# Fitting a minibinder to an aromatic patch on glutathione peroxidase

The target is a glutathione peroxidase, from a family of enzymes known for reducing peroxides. The site considered here is made mostly of loops and displays several aromatic side chains, with polar groups around them. Its partner is a helical minibinder of 93 residues. All structures and binding effects described here are computed predictions, not laboratory measurements.

Target sequence: MQSVYNFHALEFNGEKKSLEDYHDKVLLIVNTASKCVFTSQYKALERLYQKYKQQGFEVLAFPSNNFNQQEPLTGRRLETFCRLQQQVTFPVFKRTHVIGEYVDPLFKYLSHKELNGSVDVKPLWNFHKYLINRKGEVVDFFYPFTGPNSSRITRKIEALLNE

Starting binder sequence: GLLEKLKAFAKKLDAVDPEAAMAYLKDPELRKVFRDLKAMLKPDDPTGDLDFSVDEFLDDVDDSALSPADKKQLLRFMMQFFIDKAEGYYARQ

This is the structural model for those sequences.
């Protein structure tokens, strides 16, 4: 019924960007942090993005401070960290809540099967990943331990790209 | 072996409530099993999935504001991650 295209994300300048802009792409939506044991996954996500972007794949990164306050950066400092230090080129949005009372509506949708029809798993730590098909439907999720270039992720991306 | 030890820990974790489960986050034998499994599996894993510190991650989880239930669940997923990797490794031997 609902898809991710019904939601918006906040850019660094505070403007809303409709996720409908990513129509007909396979999406990997990831909650991220700059001060985490998994922060090396930024570069791994960039490699994954570069490998599949021409086929219609996109990574959407959502920084969050919900887990052990491991995302203290906001605004220009967060942007500089991502663009200059981690050298990532995929979209990174404004720091947001991915769990709890103030959870962003997108992450509420992604984590509740009664809303998304597929998965019932909230982020439990940084670098949880949700996989979205070309119709904007949630089809899978991955815990932080499953790195972006794991065959468990790449095989599913390839299958979705070939649908 | 290491896989059987980890499965035994998972069974014990499944049998206790979340508050009792918190002791496993600091359990030196469980941490050693994770580190030893990582050492066994990492050479056969070109993806970098195992490029994280077991002890640093578990310390961060233990120190976090997650509920005991969420900490138990995260630890159980970590156990399952290593079980699955180890089973794949042994299937290829």
């Amino acid at each position: 019924m609902q898809s991710v295209y019904n939601f918006h994300a906040l850019e660094f300048n505070g403007e809303k960007k409709s996720l409908e802009d990513y129509h007909d792409k396979v999406l990997l939506i990831v909650n991220t942090a700059s001060k985490c044991v998994f922060t090396s996954q930024y570069k791994a996500l960039e490699r994954l993005y570069q490998k599949y972007k021409q086929q219609g794949f996109e990574v959407l990164a959502f920084p969050s401070n919900n887990f052990n306050q491991q995302e203290p950066l906001t605004g220009r400092r967060l942007e500089t960290f991502c663009r200059l230090q981690q050298q990532v080129t995929f979209p990174v949005f404004k720091r947001t809540h991915v769990i709890g009372e103030y959870v962003d509506p997108l992450f509420k949708y992604l984590s509740h099967k009664e809303l998304n029809g597929s998965v019932d798993v909230k982020p439990l730590w940084n670098f949880h990943k949700y996989l979205i098909n070309r119709k904007g439907e949630v089809v899978d999720f991955f815990y932080p331990f499953t790195g972006p270039n794991s065959s468990r992720i790449t095989r599913k991306i390839e299958a979705l790209l070939n649908e | 072996g290491l896989l059987e030890k980890l499965k035994a820990f998972a069974k014990k974790l499944d049998a206790v409530d979340p508050e009792a489960a918190m002791a496993y986050l600091k359990d030196p034998e469980l941490r050693k099993v994770f580190r030893d499994l990582k050492a066994m599996l990492k050479p056969d894993d070109p993806t970098g999935d195992l490029d994280f510190s077991v002890d640093e991650f578990l310390d961060d989880v233990d120190d976090s504001a997650l509920s005991p239930a969420d900490k138990k669940q995260l630890l159980r997923f970590m156990m399952q991650f290593f079980i699955d990797k180890a089973e794949g490794y042994y299937a290829r031997q």

The target's Trp125 and Phe145 form the middle of the site. The binder contacts both with Phe57 on helix 4 and Leu74 on helix 5, and surrounds them with other nonpolar side chains. Polar links join binder Asp49, Asp60 and Asp70 to target Gly147, Gln70 and Lys122, respectively. Each round applies one or more substitutions to the incumbent, the best design so far, and is judged against it.

## Helix 5 and the loop beside target Trp125

Round 1 makes Leu74Phe on binder helix 5, and predicted binding is weaker. Leucine rests against target Trp125 and Phe145. Phenylalanine keeps both neighbours and also reaches target Leu124 and Pro144. Touching more residues need not mean fitting better, and the rigid ring may be awkward in this space.

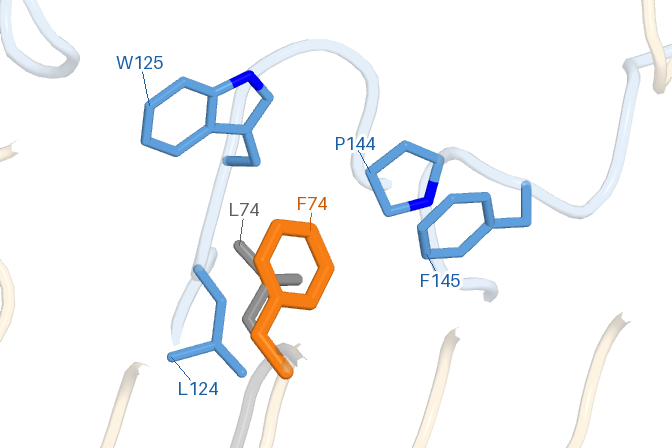
Leu74Phe, with the old side chain in gray, the new one in orange, and target Leu124, Trp125, Pro144 and Phe145 in blue. Dashes in these pictures mark polar contacts in a single prediction; only those that persist from model to model count as bonds in the text.

In round 2, Asp70Asn/Leu74Ala also weakens predicted binding. Binder Asp70 normally forms a salt bridge with target Lys122 and lies against Leu124. Asparagine lacks the charge for that bridge, while alanine removes most of the side chain facing target Trp125 and Phe145. The variant cannot be placed reliably on the target, and either loss could be responsible.

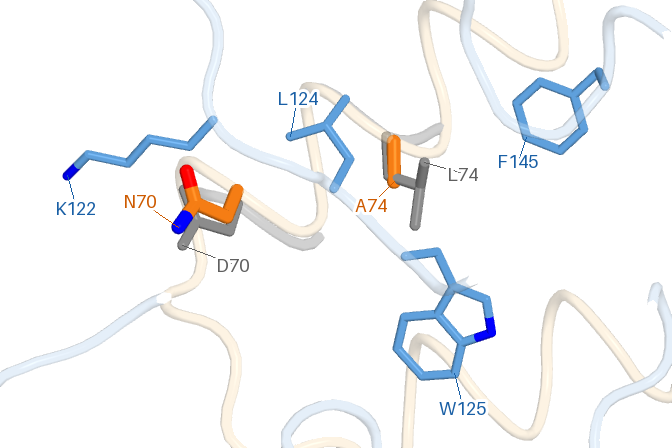
Asp70Asn/Leu74Ala with target Lys122, Leu124, Trp125 and Phe145.

Round 3 tries Leu66Trp in the binder loop before helix 5, giving weaker predicted binding. The leucine sits against target Phe67 and Trp125. No dependable arrangement emerges with tryptophan, so its contacts are unknown, but its double ring may be too bulky here. The starting design remains the incumbent.

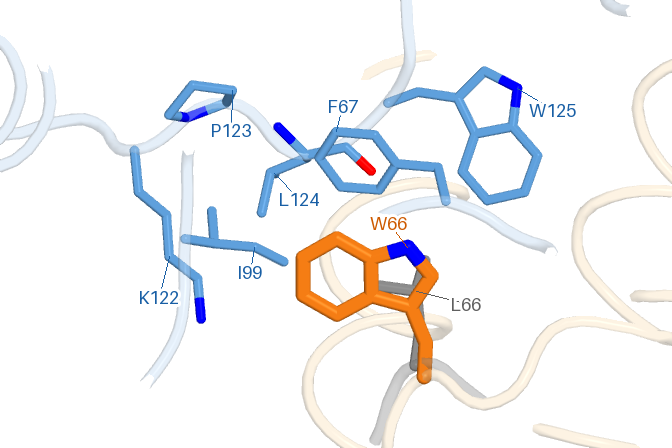
Leu66Trp with target Phe67, Ile99, Lys122, Pro123, Leu124 and Trp125.

## The loops flanking helix 4

With Asp49Glu in round 4, predicted binding is stronger. Aspartate in this binder loop hydrogen-bonds to the backbone of target Gly147. Glutamate preserves the bond and also settles against that glycine. Its extra methylene plausibly lets the same acidic group reach the backbone while the side chain lies closer to the surface. Glu49 is carried forward.

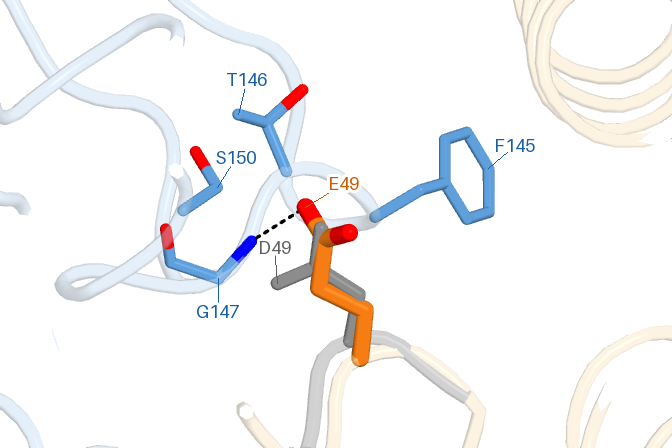
Asp49Glu with target Phe145, Thr146, Gly147 and Ser150.

Round 5 combines Leu66Tyr/Phe81Met, and predicted binding is much weaker. In the incumbent, Leu66 meets target Phe67 and Trp125, and Phe81 on helix 5 meets target Phe145. The variant has no trustworthy bound structure. A large ring at position 66 may be unwelcome, as round 3 suggests, but losing the aromatic contact at position 81 could matter too.

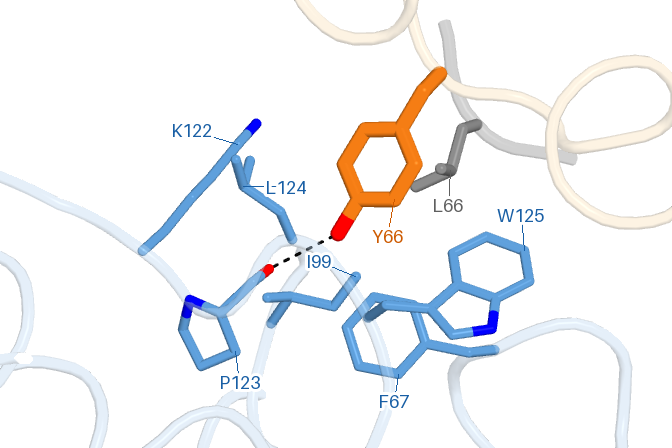
Leu66Tyr with target Phe67, Ile99, Lys122, Pro123, Leu124 and Trp125.

Asp62Ala/Leu66Val, in round 6, strengthens predicted binding. The smaller valine still reaches target Phe67 and Trp125. Position 62, on binder helix 4, has no consistent contact with the target before or after. Alanine might stabilize the helix and ease repulsion in an acidic stretch, or valine might suit the loop better. Their effects cannot be separated, and both join the incumbent.

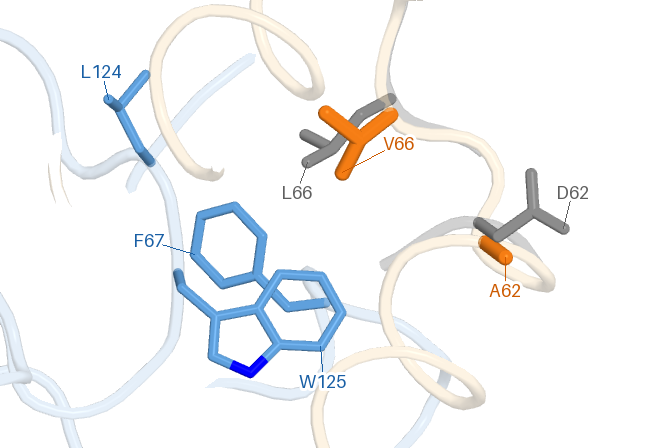
Asp62Ala/Leu66Val with target Phe67, Leu124 and Trp125.

## The end of helix 4

Round 7 introduces Asp63Asn and leaves predicted binding about the same. Both versions of this binder residue only graze target Asn68. Swapping an acid for an amide of similar size mainly removes charge, which seems to count for little here. The incumbent stays.

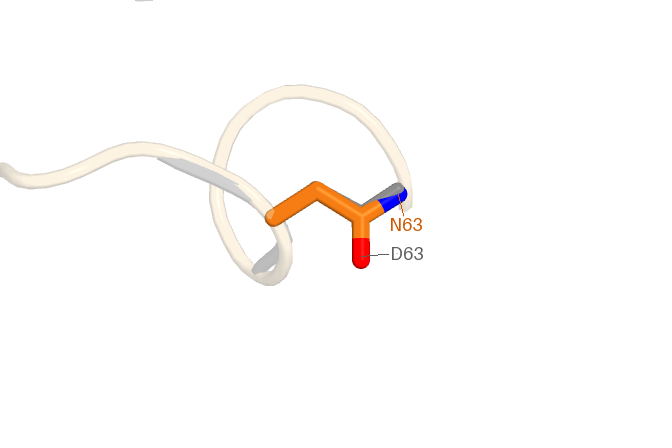
Asp63Asn, with no target residue near enough to be drawn.

Predicted binding is likewise essentially unchanged by Asp63Tyr in round 8. Even this large ring merely brushes target Asn68, as the aspartate does. Together, the two rounds suggest that position 63 is too peripheral for its size or charge to matter much. The binder keeps Asp63.

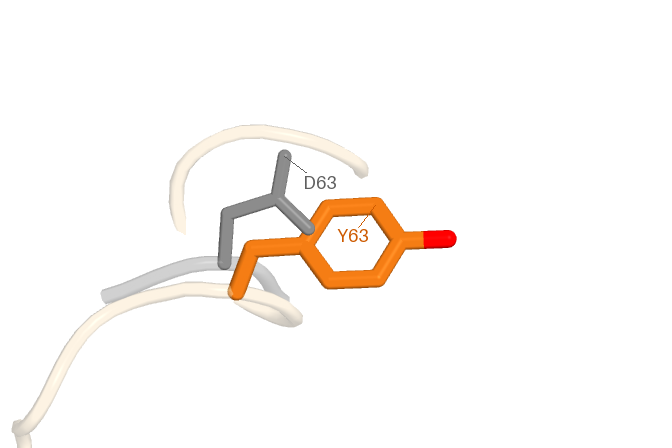
Asp63Tyr, with no target residue within drawing distance.

## The helix faces over target Trp125 and Phe145

Round 9 makes Leu74Ile, and the result is weaker predicted binding. Where leucine contacts target Trp125 and Phe145, isoleucine contacts only Leu124. Binder Val66 also loses its contact with target Trp125. The two side chains have the same atoms, but isoleucine branches nearer the backbone, so shape appears to matter beyond hydrophobicity alone.

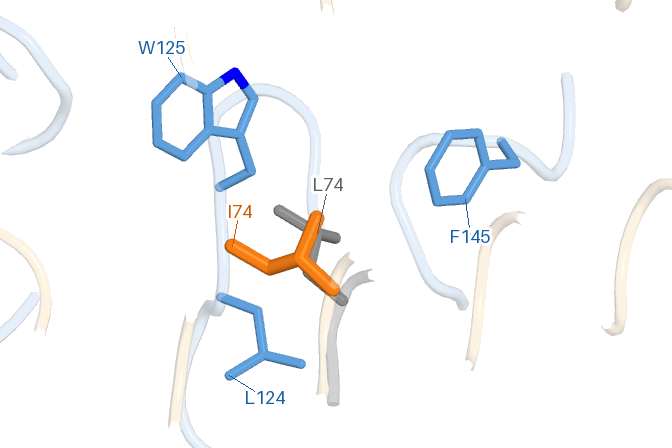
Leu74Ile with target Leu124, Trp125 and Phe145.

For Phe57Leu/Leu74Gln in round 10, predicted binding is far weaker. Binder Phe57 ordinarily spans target Val37, Phe38, Trp125 and Phe145, sharing the last two with Leu74. The pair of substitutions shrinks one central side chain and makes the other polar. Either could undermine the hydrophobic core, though the variant's placement is too uncertain to show how.

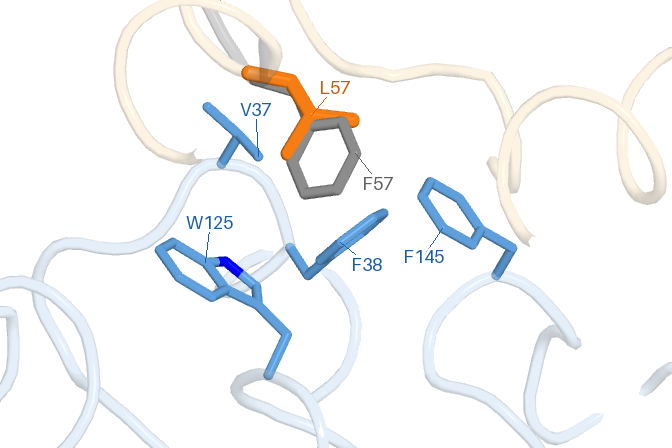
Phe57Leu with target Val37, Phe38, Trp125 and Phe145.

Round 11 repeats Leu74Phe on the current incumbent, where it makes predicted binding much weaker. As before, the ring adds target Leu124 and Pro144 to leucine's contacts with Trp125 and Phe145. A loss in two backgrounds supports the idea of a poor fit, but the contacts do not explain why this one is larger.

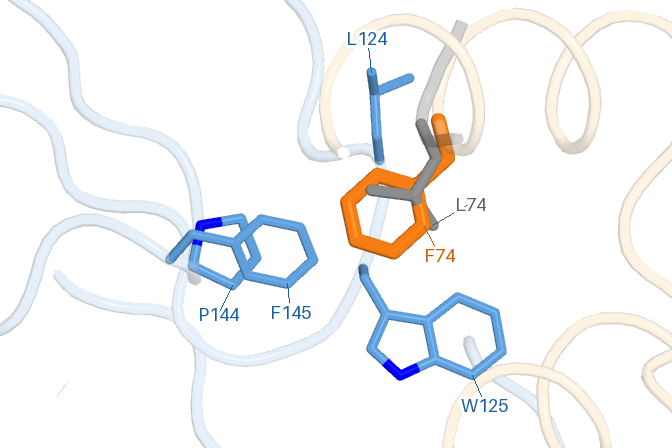
Leu74Phe with target Leu124, Trp125, Pro144 and Phe145.

Met78Val, on binder helix 5, weakens predicted binding in round 12. Both side chains touch target Phe145, but with valine present, binder Phe52 loses a contact it has in the incumbent with target Val37. The short, branched valine may shift the surrounding packing, and it is generally less comfortable in a helix than methionine. Met78 is retained.

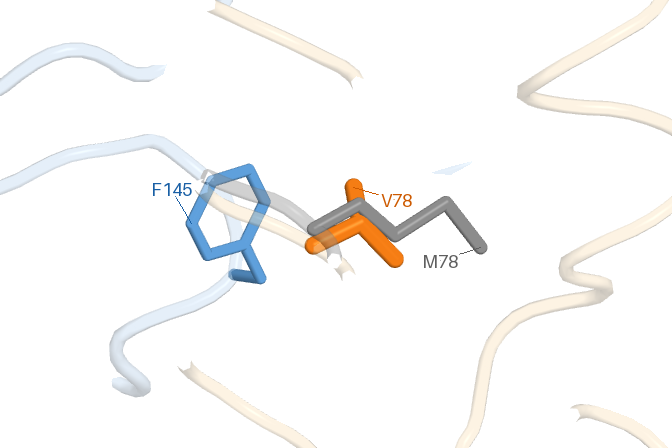
Met78Val with target Phe145.

## The rim at target Gly147 and the neighbouring core

In round 13, Glu49Tyr leaves predicted binding far weaker. The incumbent's glutamate lies against target Thr146 and Gly147 and hydrogen-bonds to the Gly147 backbone. Tyrosine loses that bond and makes only glancing contact with target Phe145 and Gly147. A bulky ring seems a poor replacement for a flexible acid at this edge.

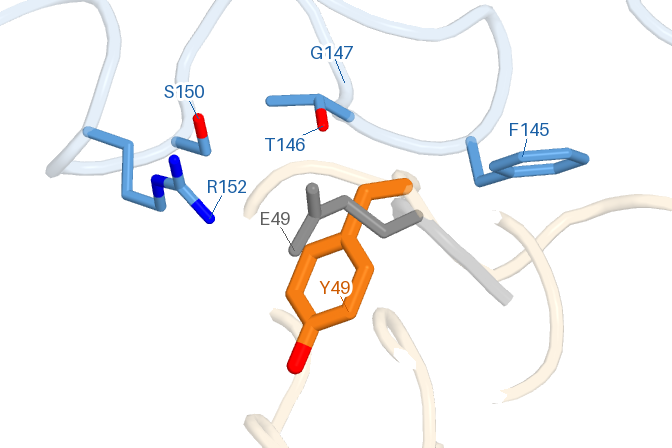
Glu49Tyr with target Phe145, Thr146, Gly147, Ser150 and Arg152.

Round 14 pairs Glu56Phe/Leu74Tyr, with much weaker predicted binding. Before the change, Glu56 on binder helix 4 touches target Val37, and Leu74 touches target Trp125 and Phe145. Afterwards, no reliable complex is obtained. Trouble from a ring at position 74 would agree with the phenylalanine rounds, although Glu56Phe may contribute.

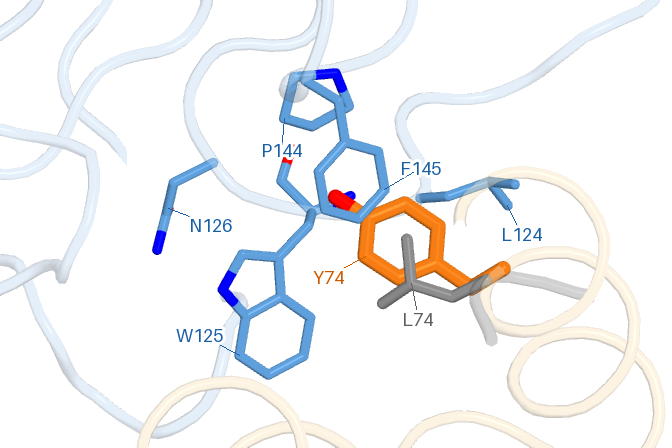
Leu74Tyr with target Leu124, Trp125, Asn126, Pro144 and Phe145.

Glu49His follows in round 15, and predicted binding is again far weaker. The binder adopts a different pose, with position 49 no longer against target Thr146 and Gly147. Histidine instead hydrogen-bonds to target Asp140 and the Phe141 backbone, and rests against Phe141 and Tyr143. These contacts apparently do not compensate for leaving the original arrangement, so Glu49 stays.

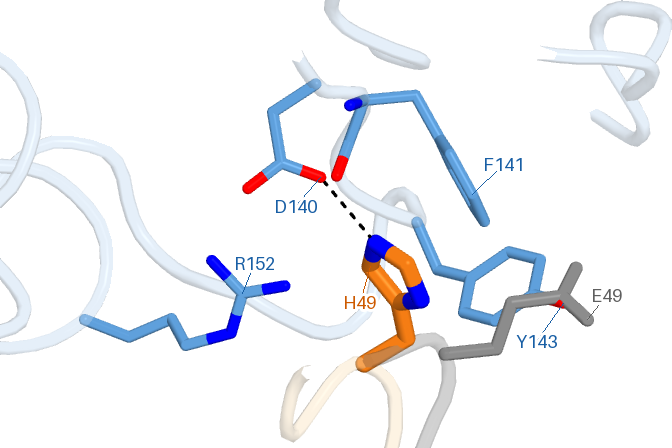
Glu49His, with the old binder overlaid on the new pose, beside target Asp140, Phe141, Tyr143 and Arg152.

## Around target Leu124 and Tyr143

Round 16 makes Phe77Ala on binder helix 5, and predicted binding is stronger. Phenylalanine contacts target Leu124 and Tyr143, whereas alanine keeps only Tyr143. The contacts alone do not explain the gain. Removing the ring may let the helix sit more comfortably, and alanine itself favors helical structure. Ala77 becomes part of the incumbent.

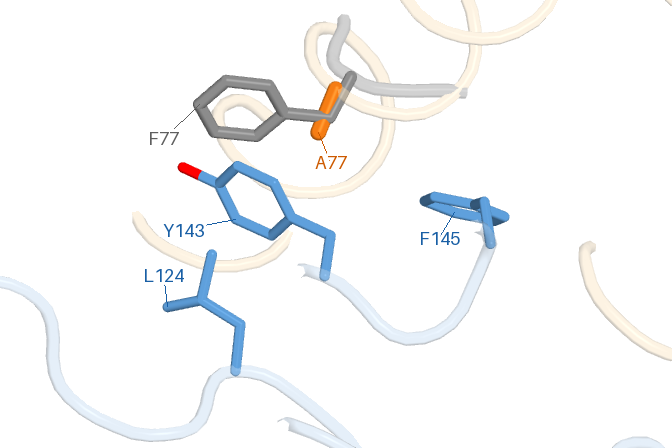
Phe77Ala with target Leu124, Tyr143 and Phe145.

With Phe57Tyr/Asp70Gly in round 17, predicted binding is much weaker. Tyrosine retains phenylalanine's contacts with target Val37, Phe38, Trp125 and Phe145. Glycine gives up the salt bridge to target Lys122 and scarcely reaches Leu124. Elsewhere, binder Glu49, Ser64 and Leu74 lose touch with target Thr146, Asn68 and Phe145, respectively. The missing charge, a more flexible helix 5 or a hydroxyl in the nonpolar core could each play a part. Neither substitution is kept.

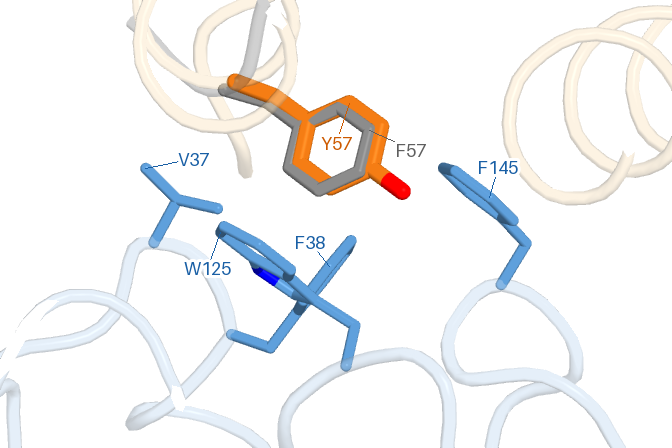
Phe57Tyr with target Val37, Phe38, Trp125 and Phe145.

## The whole interface

The best design is the one from round 16, carrying Asp49Glu/Asp62Ala/Leu66Val/Phe77Ala. Its predicted binding is far stronger than that of the starting design, and its interface is modelled with confidence.

Final binder sequence: GLLEKLKAFAKKLDAVDPEAAMAYLKDPELRKVFRDLKAMLKPDDPTGELDFSVDEFLDDVADSAVSPADKKQLLRAMMQFFIDKAEGYYARQ

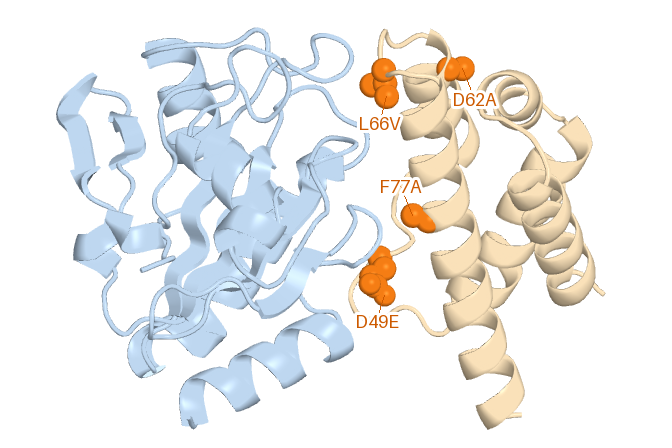
The final complex, with the target in pale blue, the binder in pale orange and the side chains that differ from the start as orange spheres.

The predictions favor a closely fitted nonpolar core over target Trp125 and Phe145. Binder position 74 does best with leucine, since both isoleucine and phenylalanine weaken predicted binding on their own. Methionine is preferred to valine at 78. Binder Phe52, Phe57, Val61 and Phe81 complete the core, although none is tested by a single substitution.

Beside the core, the predictions favor compact side chains: alanine at binder position 77 and an aliphatic residue at 66, where valine's gain comes only in company with Ala62. At the rim, they favor glutamate at 49, reaching the backbone of target Gly147. The final model also has a salt bridge from binder Asp70 to target Lys122, and hydrogen bonds from binder Asp60 and Gln73 to target Gln70 and Tyr143, respectively. These look worth preserving, though their separate contributions are unknown. Binder position 63 tolerates both replacements tried.

The main thing to avoid is adding rings simply because the site is aromatic. At binder positions 49, 66 and 74, every variant with an aromatic side chain has weaker predicted binding. The predictions favor a flexible acid at the rim and modest aliphatic side chains that fit against the target's own rings.